The target is the inhibitor I9 domain-containing protein from an unclassified Streptomyces.

Target sequence: MIRYVGQSAGAAAAAPADWPTYLITVRRGLDPGTVARSYGITPVHVYRHALNGFAAPLSPEQVTALQETPLVESVEEDGAASGAGATA

Starting binder sequence: GKKEKKKEIEKLIEEYEKKGELPQEKYFELFDKAVAQGVITDKVIKFLKKMRKRYGRYSRLFDKIYKKVIKKR

The predicted pose of the binder on its target:
Amino acid sequence: MIRYVGQSAGAAAAAPADWPTYLITVRRGLDPGTVARSYGITPVHVYRHALNGFAAPLSPEQVTALQETPLVESVEEDGAASGAGATA
Amino acid sequence: GKKEKKKEIEKLIEEYEKKGELPQEKYFELFDKAVAQGVITDKVIKFLKKMRKRYGRYSRLFDKIYKKVIKKR
């Protein structure tokens, strides 16, 4: 039996440098670290005090999944600067 | 102690102001740390108001942070 590989299997570890960082807020009462993990996301920061959310580089598929779930209040790209995207 | 945490947070604010624009997640980390440590000084509030003004057209998250911070103050 041949399994479909719908996306690069190599994208599961640390997020690729070309993925934009997103800022995710999670529904009140849910732990943002737990929500991120349930979507296979390893956040670079988790916010539990001033925000209820996390920051992570995300694939387009992950962004879509987070935009479609009621567990997430907002999905915003970190637009002030993509830290890895600054080039000469 | 709390005095040392206050100095640390306020030094970070000064450093960040010198750097100009940083990724928003850096500012969120600073404010989350300030709330977590109970170091919500006038300097922290002033800096947060500046970030709301600078980024308010692009992101609602600084408004969310401000509302949470005021509730803690």

All structures and binding effects described here were predicted by computation, and none was measured.

The first mutant changed the binder's Lys64 to Ile, and predicted affinity held steady against the template, meaning the best design so far. Ile kept the contact with target Leu51 but lost the salt bridge to target Glu73, suggesting that this charge pair was dispensable. The template kept Lys64.

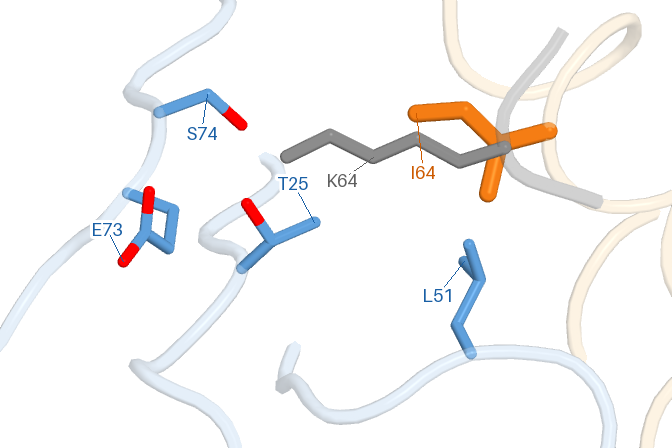
Lys64 to Ile near target Thr25, Leu51, Glu73 and Ser74, with the old side chain gray, the new one orange and target residues blue. Only one of the repeated predictions is pictured each time, with dashes for its possible hydrogen bonds; the text counts only contacts that most of the models share.

The binder bearing Arg60 to Phe was predicted to perform like the template. This loop residue had hydrogen-bonded to target Glu76 through its backbone, whereas Phe only grazed it. The bond apparently mattered little, and Arg60 stayed.

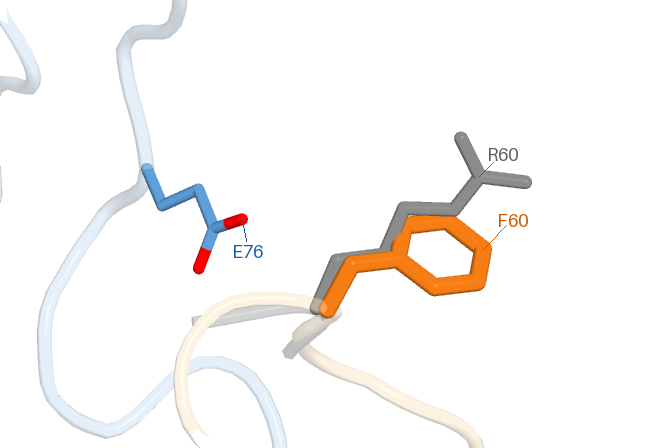
Arg60 to Phe beside target Glu76.

With Glu25 to Ser, predicted affinity improved. This helix 2 position kept its backbone hydrogen bonds to target Tyr47 and Asp78, and the serine hydroxyl added a bond to Asp78. A small, neutral donor probably suited that acidic neighbor better than another carboxylate. Although binder Arg60 lost its bond to target Glu76, this mutant became the template.

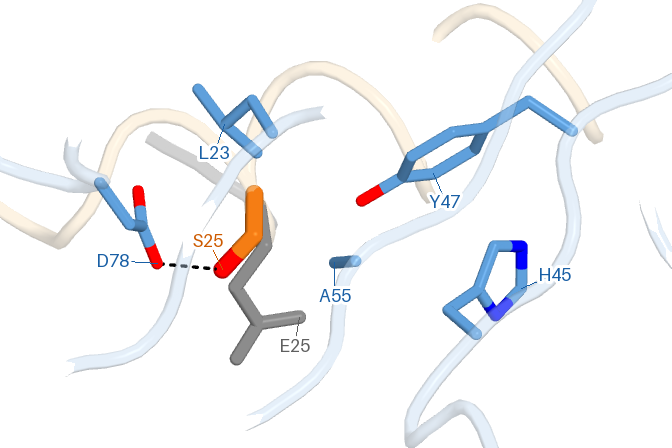
Glu25 to Ser among target Leu23, His45, Tyr47, Ala55 and Asp78.

Next came Phe31 to Arg with Tyr55 to Lys. Predicted affinity worsened sharply, and the mutant could not be placed reliably on the target. Phe31 had only brushed target Ala50, while Tyr55 had rested against target Ala81. Replacing both aromatics with charges may have disturbed the binder's own packing, but their effects could not be separated.

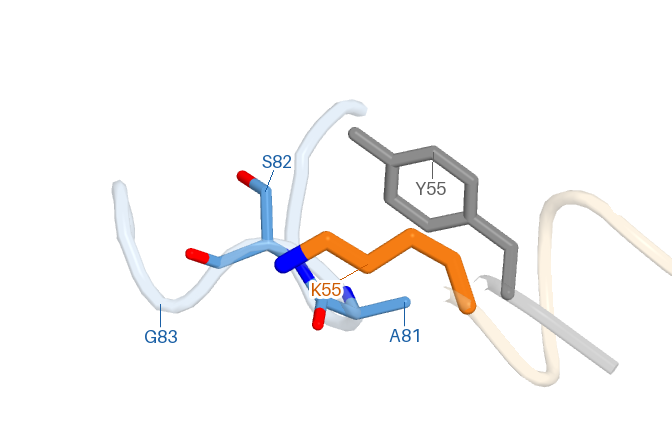
Tyr55 to Lys, overlaid on the earlier design's pose, near target Ala81, Ser82 and Gly83.

Compared with the template, the mutant carrying Gln24 to His, Phe28 to Met and Ile65 to Tyr showed a large loss of predicted affinity. His24 added a backbone hydrogen bond to target Gly79, but Met28 no longer reached target Leu23 as the phenyl ring had. Tyr65 still met target Ala50 and Leu51, while binder Lys68 lost Ala50. Thinner hydrophobic packing at 28 or crowding at 65 could have been responsible.

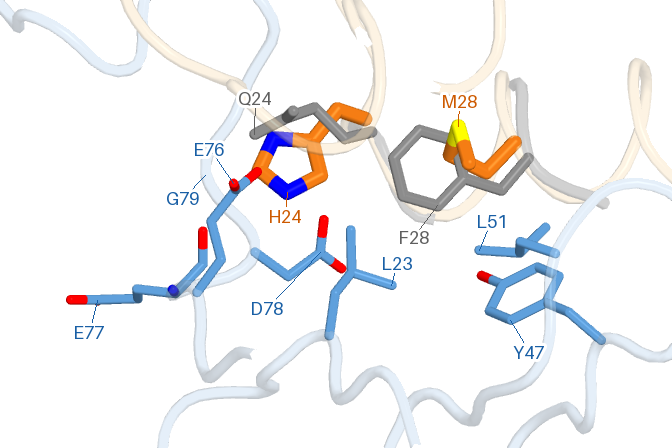
Gln24 to His and Phe28 to Met, with target Leu23, Tyr47, Leu51 and Glu76 to Gly79.

Leu22 to Pro, Glu29 to Asp and Ala36 to Glu together amounted to a predicted setback. Position 22 had no stable target contact either way, Asp29 settled against target His45, and Glu36 lay against target His49 as Ala had. These contacts did not explain the loss.

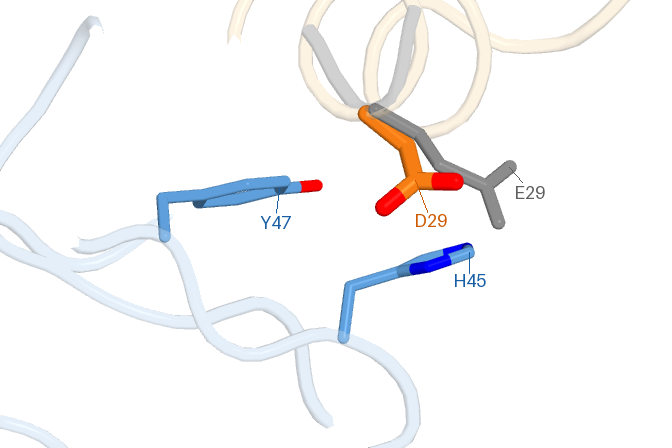
Glu29 to Asp beside target His45 and Tyr47.

The binder was then modified by Ala36 to Lys, Tyr58 to Lys and Ile65 to Val, and its predicted affinity rose. Lys36 and Val65 kept their predecessors' target partners, while Lys58 added a hydrogen bond to the backbone of target Ala81. Binder Pro23 and Gln24 also gained contact with target Gly79, and binder Arg54 with Ala81. A better hold on this target loop, whose small side chains leave the backbone accessible, may have helped. All three mutations entered the template.

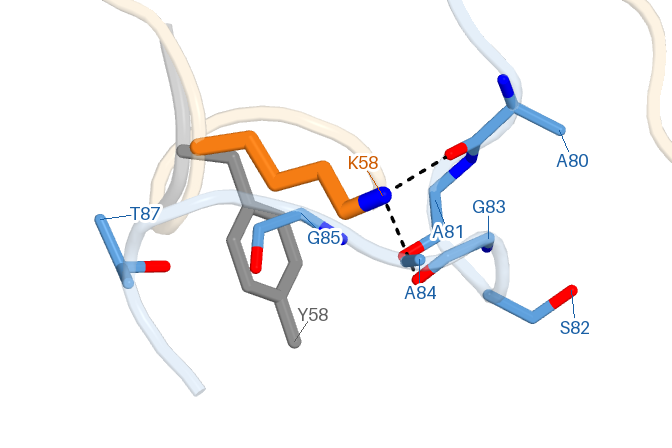
Tyr58 to Lys along target Ala80 to Gly85 and Thr87.

The binder bearing Leu22 to Phe, Tyr55 to Val and Lys58 to Glu was predicted to underperform the template. Phe22 gained a backbone hydrogen bond to target Ala81, but the smaller Val55 lost target Ala80 and scarcely reached Ala81. Glu58, unable to donate a side-chain hydrogen bond as Lys had, lost stable contact. The hold on the loop seemed to have loosened overall.

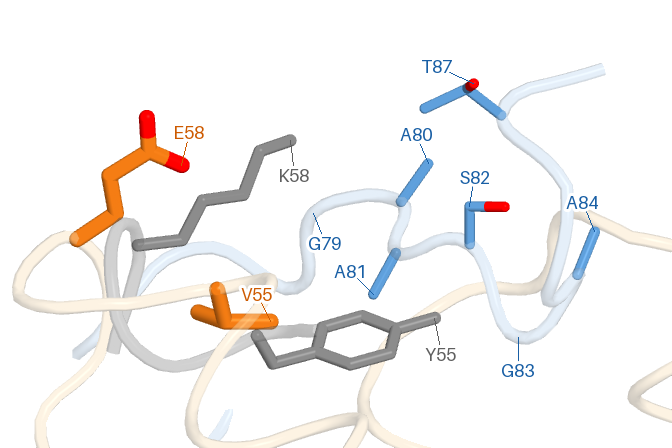
Lys58 to Glu and Tyr55 to Val, with target Gly79 to Ala84 and Thr87.

With Val35 to Ile and Lys68 to Gln, predicted affinity improved. Ile35 offered slightly more hydrophobic surface to target His49 and Ala50, and the Gln68 amide added a hydrogen bond to the His49 backbone. Farther away, binder Gln24 traded its backbone bond to target Gly79 for bonds to target Glu76 and Glu77, and binder Pro23 reached target Asp78. Neither mutation could be credited alone, and both joined the template.

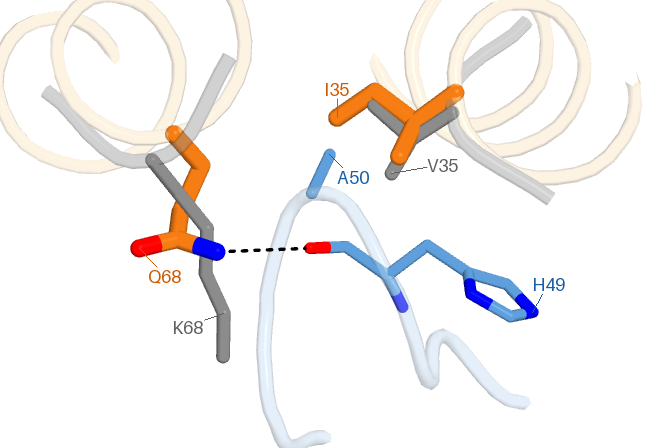
Lys68 to Gln and Val35 to Ile beside target His49 and Ala50.

The following mutant had Ile35 to Lys alone, and predicted affinity worsened. Lys still lay against target His49 and Ala50, but binder Pro23 and Gln24 lost their newly gained contacts. Since both Val and Ile had served here, the site probably preferred a branched hydrophobic side chain to a flexible, charged one.

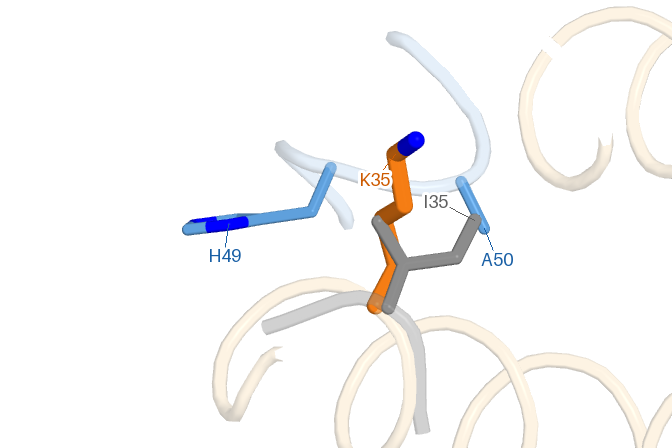
Ile35 to Lys beside target His49 and Ala50.

Relative to the template, the binder carrying Leu61 to Phe showed a large drop in predicted affinity. From helix 4, both side chains touched target Leu23, Thr25, Leu51 and Glu76. Binder Arg60 gained a salt bridge to Glu76, but binder Gln24 lost its bonds to Glu76 and target Glu77. The ring probably fitted this strand surface poorly and shifted the neighboring contacts.

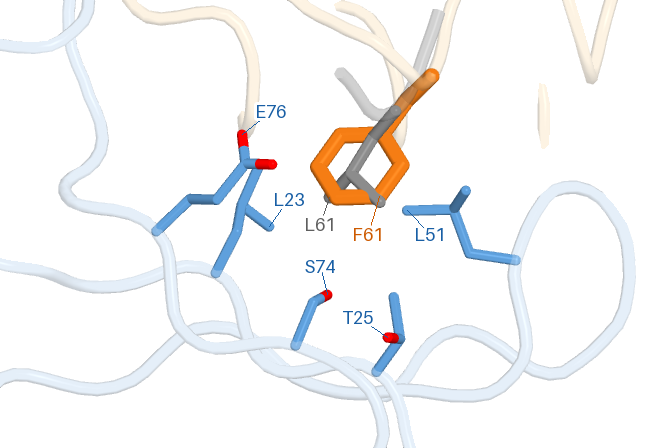
Leu61 to Phe among target Leu23, Thr25, Leu51, Ser74 and Glu76.

The combination of Glu29 to Gln, Asp32 to Gln and Leu61 to Tyr was a major predicted setback. Gln29 hydrogen-bonded to target His45 but left target Tyr47. Asp32 had bonded to the backbone of target Arg48, His49 and Ala50, and the longer, neutral Gln lost Ala50. Tyr61 formed hydrogen bonds along target Leu23 to Thr25, yet put a ring where Phe had already fared badly. Either of the last two mutations could have been costly.

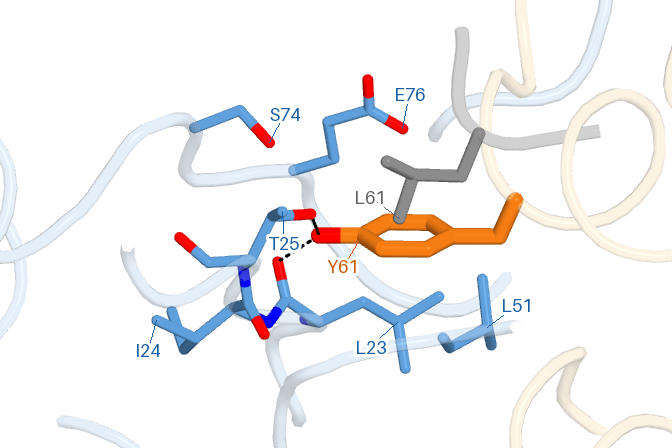
Leu61 to Tyr among target Leu23, Ile24, Thr25, Leu51, Ser74 and Glu76.

When the binder was modified by Glu21 to Leu, Phe28 to Ile and Arg54 to Gln, its predicted affinity fell. Leu21 could not replace the glutamate's hydrogen bonds to target Ser82, and Gln54 lost contact with target Ala81. Ile28 still touched target Leu23, Tyr47 and Leu51, so the weakened loop contacts offered the more visible explanation, though a cost at 28 remained possible.

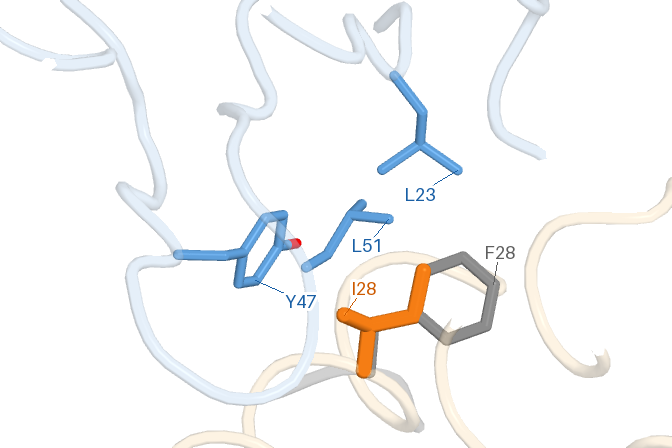
Phe28 to Ile against target Leu23, Tyr47 and Leu51.

The binder bearing Lys36 to Arg and Leu61 to His was predicted to fall far short of the template. Arg36 met target His49 as Lys had. His61 gained hydrogen bonds to target Ser74 and Glu76 but gave up hydrophobic contact with target Leu51. Alongside the Phe and Tyr mutants, this suggested that polar bonds could not make up for leucine's shape.

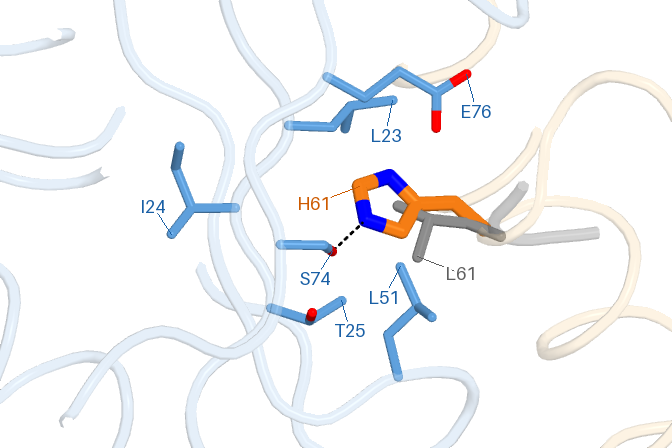
Leu61 to His among target Leu23, Ile24, Thr25, Leu51, Ser74 and Glu76.

With Gln24 to Lys and Val65 to Ile, predicted affinity diminished. Lys24 formed a salt bridge to target Glu76 but lost Gln's contact with target Leu23. Ile65 still touched target Ala50 and Leu51, while binder Leu61 lost Leu23 and binder Lys64 lost Leu51. The new charge pair apparently did not offset the poorer packing.

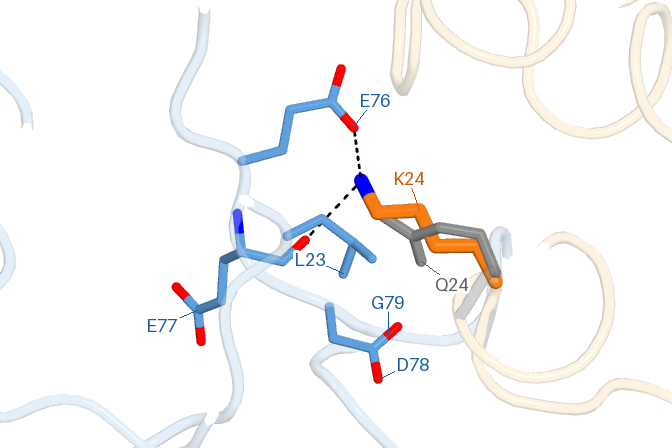
Gln24 to Lys near target Leu23 and Glu76 to Gly79.

Then came Arg54 to Glu with Arg60 to Lys, and predicted affinity worsened. Glu54 lost target Ala81, Lys60 lost the backbone bond to target Glu76, and binder Glu21 let go of target Ser82. Because position 60 had tolerated Phe, the charge reversal at 54 was the likelier cause, though it was not tested alone.

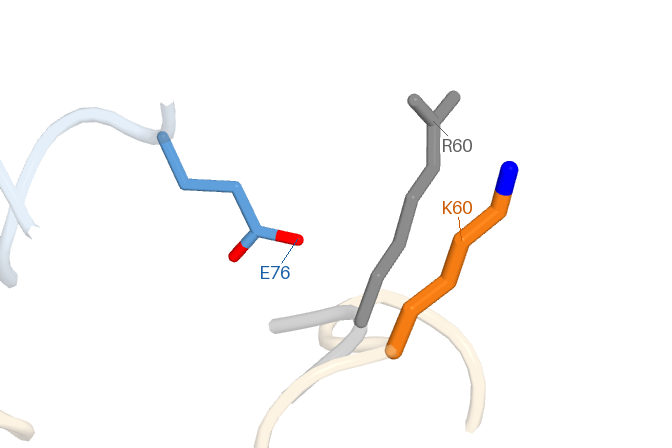
Arg60 to Lys beside target Glu76.

Compared with the template, the binder carrying Pro23 to Asp showed a loss of predicted affinity. Pro had nestled against target Asp78 and Gly79. Asp kept those contacts and hydrogen-bonded to the backbone of target Ala80, but brought its negative charge close to Asp78. Repulsion was a plausible cause, and binder Gln24 also lost its bonds to target Glu76 and Glu77.

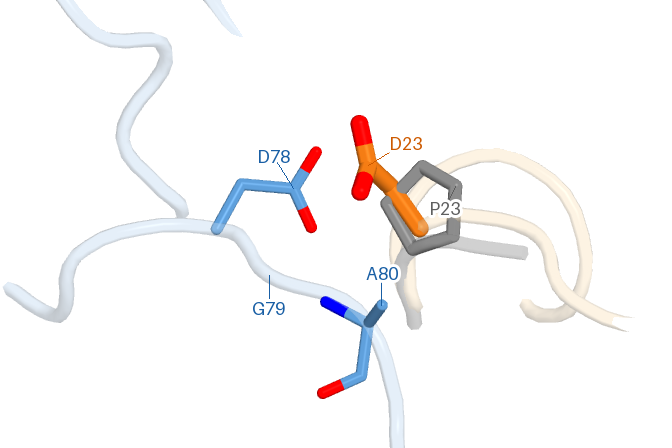
Pro23 to Asp beside target Asp78, Gly79 and Ala80.

The best design overall therefore carried Glu25 to Ser, Val35 to Ile, Ala36 to Lys, Tyr58 to Lys, Ile65 to Val and Lys68 to Gln. It was predicted to bind far better than the starting binder, with a confidently modelled interface.

Final binder sequence: GKKEKKKEIEKLIEEYEKKGELPQSKYFELFDKAIKQGVITDKVIKFLKKMRKRYGRKSRLFDKVYKQVIKKR

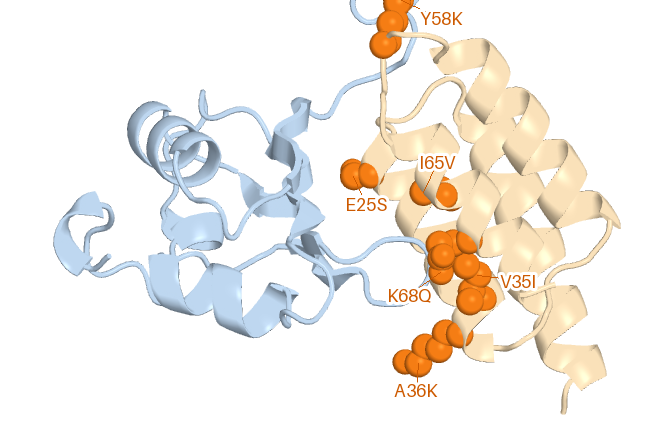
The final complex, with the target pale blue, the binder pale orange and side chains that differ from the start as orange spheres.

The predictions favored a binder that covered target Leu23, Tyr47 and Leu51 with well-fitted hydrophobic side chains: Phe28, Val65 and, most clearly, Leu61. At the target's Arg48 to Ala50 loop, the best design used Asp32 and Gln68 for backbone hydrogen bonds, with hydrophobic Ile35 alongside. The acidic target stretch from Glu76 to Asp78 was best met by neutral residues, namely Pro23, Gln24 and a small hydroxyl at 25. Binder Glu21, Arg54, Tyr55 and Lys58 held the target loop from Gly79 to Ser82, though the evidence for them came only from combined mutations. Binder positions 60 and 64 each tolerated a hydrophobic replacement. The predictions argued against rings at 61, lysine at 35, acidic side chains beside target Asp78, and trading close packing for an extra hydrogen bond or salt bridge.